# Reading a minibinder's interface with an SRPBCC protein

The target is a bacterial SRPBCC family protein: MFAIGFKKKLEASYSIGEKVYKGRVNQHQALIKKEPEEVCRILVDPEQIKRWCPVEQISVEIVTPGEFRVGTRSHFRLNFRIQPEWDSEVIHLERNRQIISEFLNGIFEGGIEIWDLKRVEFGTEVTHTLVYQIKRMIYRIGWFLLGGEKKHNELTELALLRLKSLLEGTSS

The starting design is a 67-residue minibinder: SANEEFLDFLAKNDDFRDFLRDNIDEVFSAAADITDAARDADPDISDEDIDKLIQSYLYQSYLRSQQ

The two are predicted to dock like this:
Amino acid sequence: MFAIGFKKKLEASYSIGEKVYKGRVNQHQALIKKEPEEVCRILVDPEQIKRWCPVEQISVEIVTPGEFRVGTRSHFRLNFRIQPEWDSEVIHLERNRQIISEFLNGIFEGGIEIWDLKRVEFGTEVTHTLVYQIKRMIYRIGWFLLGGEKKHNELTELALLRLKSLLEGTSS
Amino acid sequence: SANEEFLDFLAKNDDFRDFLRDNIDEVFSAAADITDAARDADPDISDEDIDKLIQSYLYQSYLRSQQ
Repeated sequence: MFAIGFKKKLEASYSIGEKVYKGRVNQHQALIKKEPEEVCRILVDPEQIKRWCPVEQISVEIVTPGEFRVGTRSHFRLNFRIQPEWDSEVIHLERNRQIISEFLNGIFEGGIEIWDLKRVEFGTEVTHTLVYQIKRMIYRIGWFLLGGEKKHNELTELALLRLKSLLEGTSS
Repeated sequence: SANEEFLDFLAKNDDFRDFLRDNIDEVFSAAADITDAARDADPDISDEDIDKLIQSYLYQSYLRSQQ
């Protein structure tokens, strides 16, 4: 049985360089029976994103050409009735261990997304962390009324499940 | 802040919350229209002030729906 779980904290602060990111914390984990190097290769590959991201519900595209690096940008679009779009930029990269991106605009502007890859006995413990504040009132209303946190949890859990299946070959 | 007070009211008032949820497409459309109009009238207007305009509009729409 794969272990997809999340831990919600009221709020936290993260420091990256001299910049501090504050907000609510949303976190999910999965155990993937592959080495961190293999997991990371798939995470950063623009040709592989459609194989594990649930593109029917959220489109994600790495839009900066060339090798994945600090400064690489991605574009997001929710494929719901209201189709908000936003961008992120990689602000920290430790190969095969950690990728941190800042949201440049949109609902999570100023927040960060963290991928942590921890080598464990039989593979990689993958942790996805969102640190966010929703600043604009219209996004707060939508988040509250349409079940934004629940939807985000469902999309993240589905993405982690697909990532696990892609890397391991089949669902376990 | 005004945003937090509005959200607290929304969380505590079932009828207001249901009104907005039932009309969510109109809420987003009105918010977009109000934002565009406000920025056309004052390009330096803050997001906070635009949010207050949206809050006021939504509350007044709710009050009219109760008549």

The binder's three helices gather around a largely hydrophobic target helix running from M137 to L146. Helix 1 covers target M137, I141 and F144. Helix 2 meets target I138, L145 and L146 and reaches loop residues R81 and I82, while helix 3 sits against target R136 and M137.

All structures and binding effects here are computed, and only experiments could confirm them. Each design changes the incumbent, the best binder so far, and is compared with it.

## Around target M137

Binder loop residue N13 has no steady contact, while D51 forms a salt bridge with target R136, packs on M137 and hydrogen-bonds to its backbone. Does N13L+D51E improve complementarity?

No, predicted binding worsens sharply, and no reliable pose emerges. A longer acid may misfit, or leucine may unsettle the loop; this pair cannot separate the two.

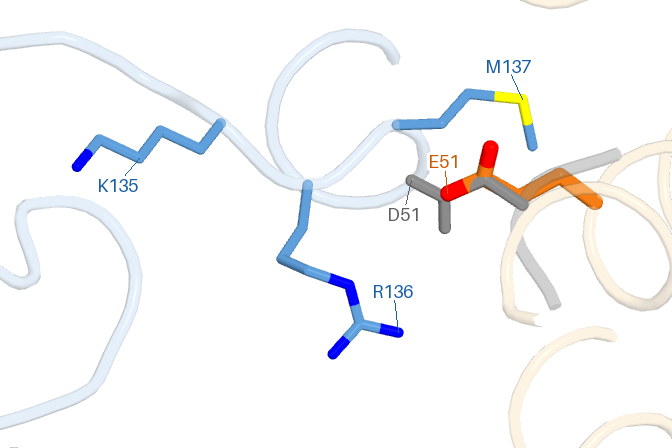
D51E near target K135, R136 and M137, with the old side chain gray, the new one orange and the target blue. Here and below, any dashes link polar atoms that lie close in one sampled model; the description keeps to bonds found in a majority of the models.

F6, in helix 1, rests on target M137 and I141. Would F6R make a stronger or weaker binder?

Much weaker, by prediction, with no dependable placement. Arginine probably puts a charge where the target offers only nonpolar partners.

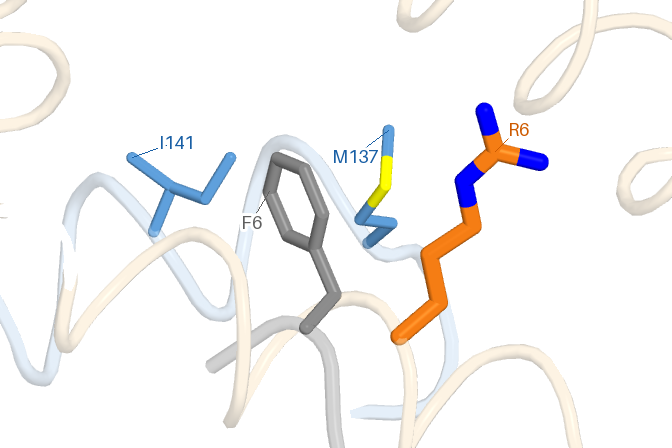
F6R beside target M137 and I141.

Binder N3 touches target M137, and R39 lies near the like charge of target R136. Is N3D+R39Q beneficial, detrimental or neutral?

Neutral in the model. D3 still touches M137, and Q39 has no steady partner. Binder R21 gains a hydrogen bond to the target's L145 backbone, while E4 loses its salt bridge to target R140. Gains and losses may cancel.

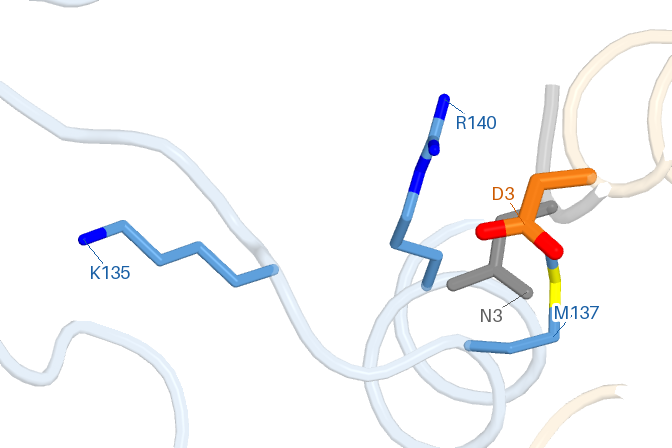
N3D with target K135, M137 and R140.

Binder D36 makes no steady contact, and Q55 lies against target M137. True or false: D36A+Q55V binds less tightly than the incumbent.

False; it is predicted to bind more tightly and becomes the incumbent. A36 stays out of contact and V55 packs on M137. Binder L20 now meets target L145 and R21 bonds to that residue's backbone, while A11 slips from target F144. Valine plausibly suits methionine better than a polar amide does, though neither change is isolated.

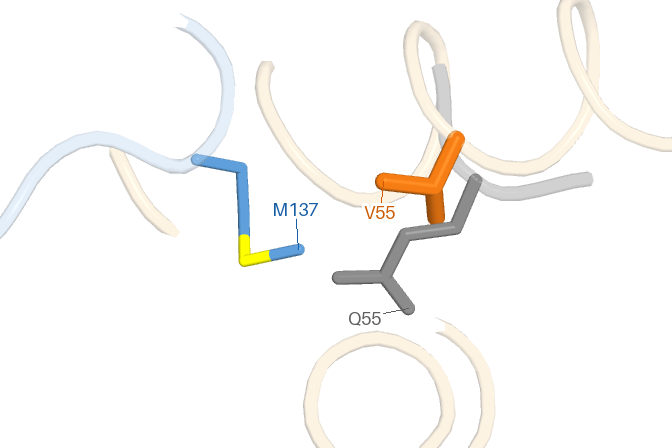
Q55V next to target M137.

## Along the target's hydrophobic helix

In helix 2, R17 lies across target F144 and L145, and A31 meets target I138. Does R17M+A31L help or hurt?

It hurts the prediction badly, leaving the pose uncertain. Leucine may overfill alanine's space, but losing arginine could also matter.

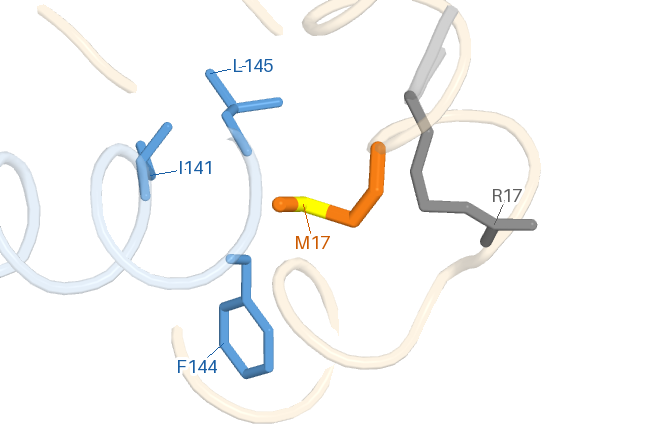
R17M with target I141, F144 and L145.

Binder A11 only grazes target F144, whereas F28 nestles against target I82, I138 and L146. How should A11L+F28P affect complex formation?

Complex formation is predicted to be strongly disfavoured, and no convincing arrangement appears. Proline is the likelier cause, since it removes an aromatic ring and interrupts helical hydrogen bonding.

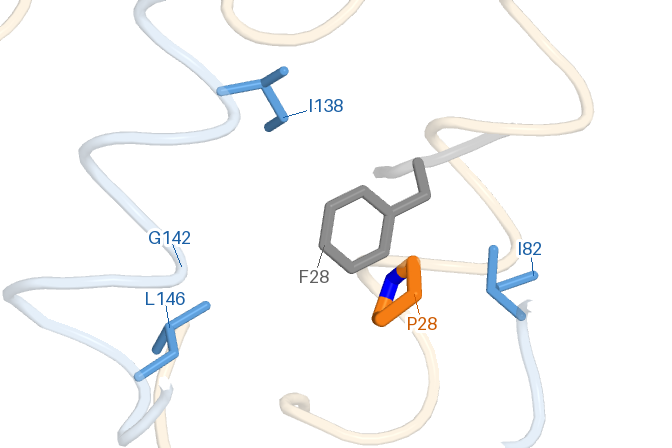
F28P among target I82, I138, G142 and L146.

Binder N3 contacts target M137, and I24 contacts target L146. Does N3D+I24T make the surfaces fit better?

No, computed binding is far worse, with no trustworthy pose. N3D was tolerated alongside R39Q, so suspicion falls on threonine, which is smaller and more polar than isoleucine.

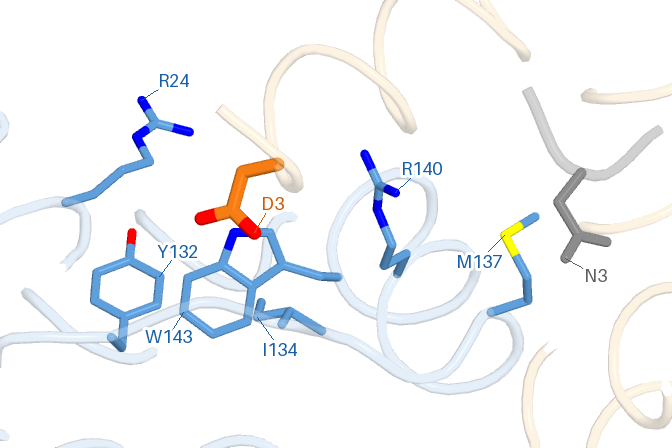
N3D laid onto the earlier design's pose, near target residues including M137, R140 and W143.

Binder A31 sits against target I138. With A31T alone, would you expect a stronger or weaker binder?

The model gives a much weaker one. T31 still touches I138, but binder F28 loses that contact and D25 stops packing on target R81. A branched side chain may wedge helix 2 away, a size problem that would also fit the earlier leucine variant.

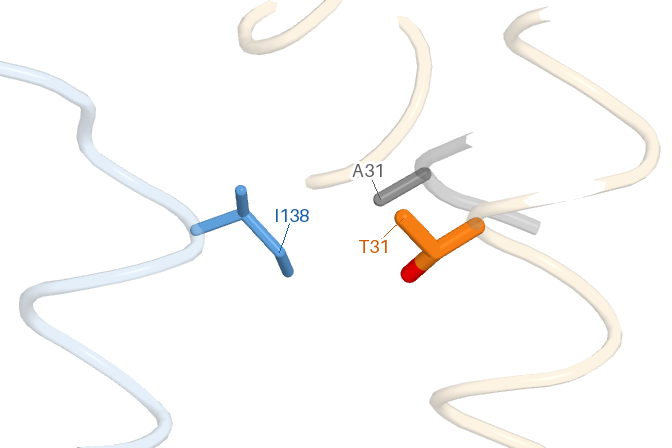
A31T against target I138.

Binder R21 hydrogen-bonds to the backbone of target L145. Which label suits R21L: beneficial, detrimental or neutral?

Neutral, as computed. L21 merely brushes target L145 and L146. Binder I24 and F28 lose their packing on L146, and D25 its packing on target R81. The hydrogen bond seems dispensable, though the contacts do not explain why these losses cost so little.

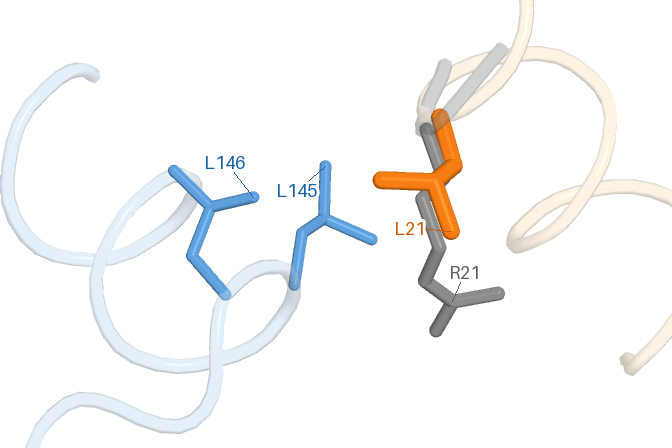
R21L beside target L145 and L146.

R21P replaces the same hydrogen-bonding arginine in helix 2. True or false: this variant binds less tightly than the incumbent.

True, predicted binding falls steeply and the pose is unresolved. Since leucine is tolerated, proline probably does its damage by distorting the helix.

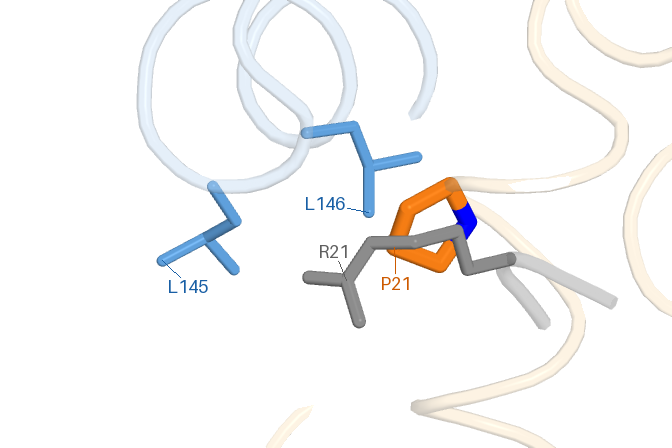
R21P beside target L145 and L146.

## Helix 3 and target R136

Binder D51 packs on target R136 and M137, pairing with the arginine's charge and the methionine's backbone. Does D51E by itself help or hurt?

It hurts predicted binding. E51 keeps its M137 contacts but loses R136. Binder D47 also leaves R136, V55 leaves M137, and F28 leaves target L146. The charge is unchanged, so the extra length probably spoils the geometry.

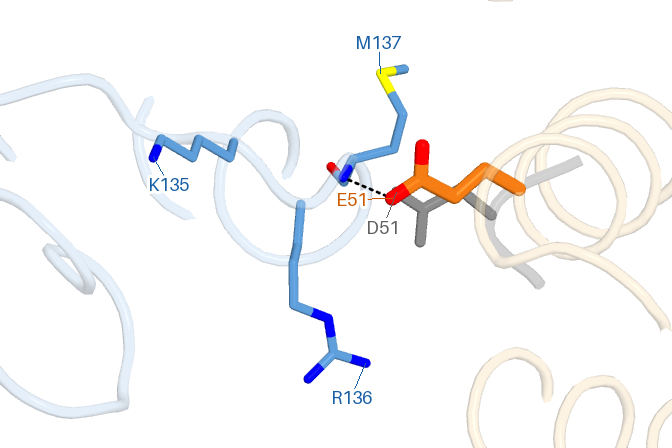
D51E with target K135, R136 and M137.

Binder D51 holds target R136 and M137, and V55 also rests on M137. What does D51E+V55L do to complex formation?

It is predicted to be heavily disfavoured, with no settled pose. The drop exceeds that of D51E alone, suggesting that leucine compounds the misfit in this combination.

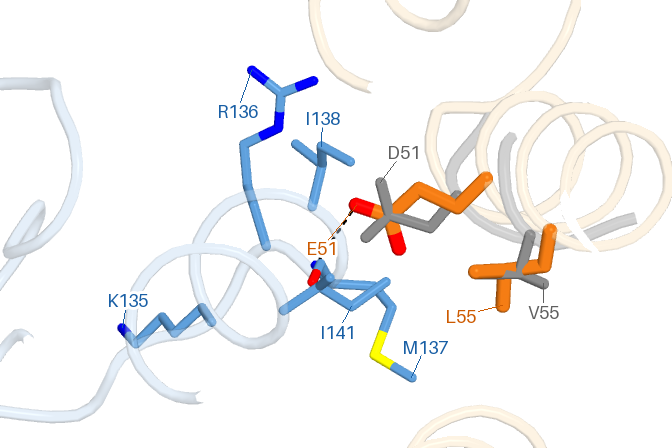
D51E+V55L near target R136, M137, I138 and I141.

Binder N3 touches target M137, and I54 just skims target R136. Does N3D+I54M improve the fit at the interface?

No, modelled binding worsens. D3 retains its contact and M54 reaches target M137 and I138, but binder V55 loses M137. Methionine may displace its neighbour, although N3D could contribute.

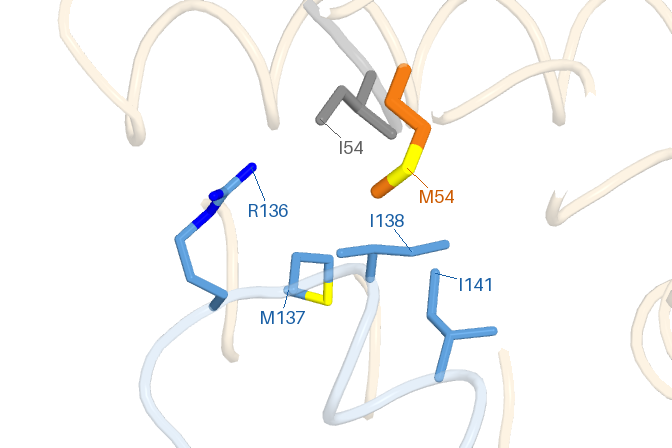
I54M with target R136, M137, I138 and I141.

Binder V55 packs against target M137. Would V55W give a stronger or weaker binder?

Neither; the prediction is comparable to the incumbent's. The binder takes a different pose, with W55 on target I138 and I141. The large ring seems to be accommodated by shifting to other hydrophobic partners.

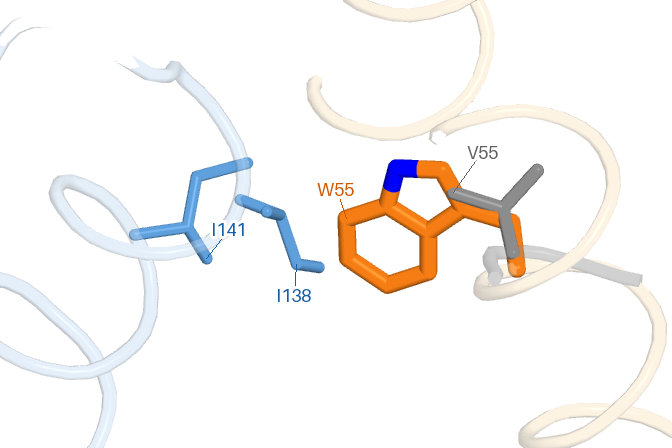
V55W near target I138 and I141, with the old binder laid onto the new pose.

## Target R81 and the flanks of the site

D25, in helix 2, packs on target R81 and forms a salt bridge with it. Would you label D25E beneficial, detrimental or neutral?

Beneficial by prediction, and it becomes the incumbent. E25 keeps both interactions, and binder R21 adds a backbone hydrogen bond with R81. L10 gains target I141, while F28 trades target L146 for Y139. The longer acid may maintain the charge pair while letting the helices settle better.

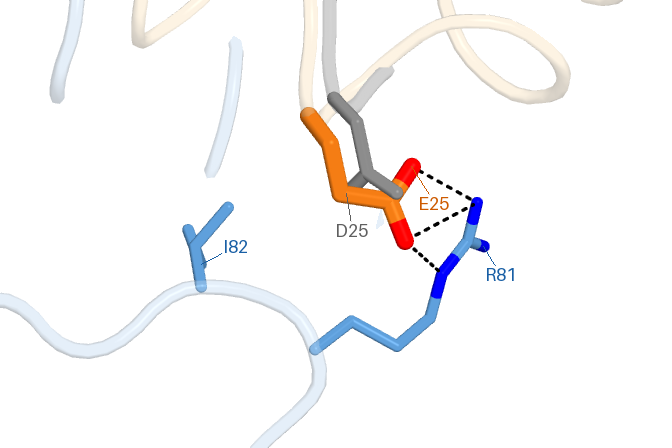
D25E beside target R81 and I82.

Binder D51 still makes its salt bridge to target R136 and its hydrogen bond to the M137 backbone. True or false: D51Y binds less tightly than the incumbent.

True, and the computed loss is large, with no credible pose. Tyrosine removes the charge and adds bulk where even glutamate seems too long.

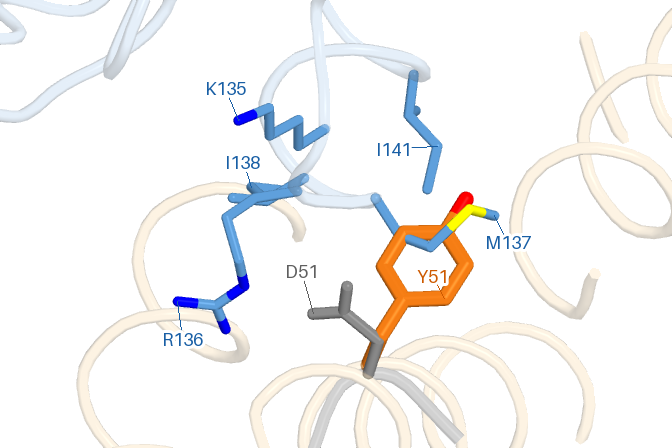
D51Y laid onto the earlier design's pose, near target K135, R136 and M137.

Binder N3 and L7 both lean on target M137. Does N3R+L7M help or hurt?

Neither, according to the model. Both keep that contact, and M7 extends to target R140 and F144. Binder L10 gains target L145, but F6 loses M137. Packing appears to be redistributed without net gain.

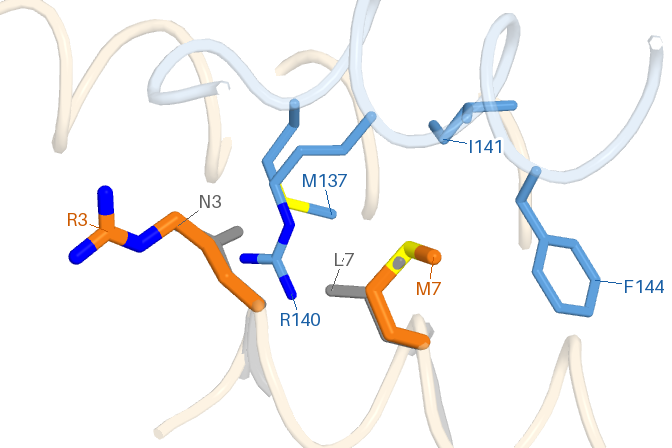
N3R+L7M with target M137, R140, I141 and F144.

Neither S29 in helix 2 nor Y57 in helix 3 touches the target steadily. What would you expect S29A+Y57H to do to complex formation?

It is predicted to leave it essentially unaffected. A29 and H57 also lack steady contacts, which probably explains the indifference.

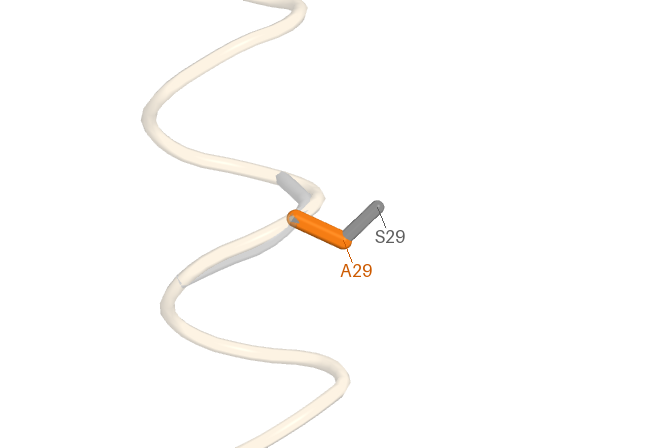
S29A with the old binder laid onto the new pose and no target residue close enough to draw.

## What this target wants

The best design carries D25E+D36A+Q55V and is predicted to bind far better than the start, with a confidently modelled interface: SANEEFLDFLAKNDDFRDFLRDNIEEVFSAAADITAAARDADPDISDEDIDKLIVSYLYQSYLRSQQ

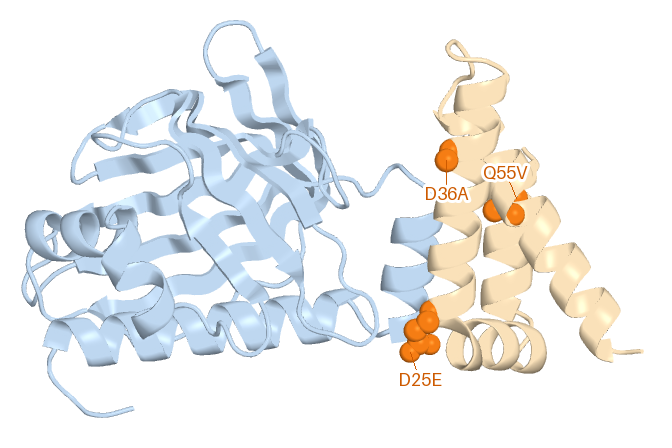
The final complex, with the target pale blue, the binder pale orange and side chains differing from the start as orange spheres.

The predictions favor hydrophobic cover for the target helix, with acids facing the arginines on either side. Binder F6, L7 and L10 cover target M137, I141 and F144; R17 and L20 meet L145; and F28 fits among I82, I138, Y139 and G142. Position 31 does best as a small alanine against target I138. Valine at 55 suits target M137, and I24 appears worth keeping, though both inferences rest largely on paired changes.

The acids need different lengths: glutamate at binder 25 for target R81, and aspartate at 51 for target R136 and the M137 backbone, supported by D47.

Binder positions 3, 29, 39 and 57 appear more forgiving, and 21 accepts leucine. The predictions argue against a positive charge at 6, extra bulk at 31 or 51, and proline within helix 2.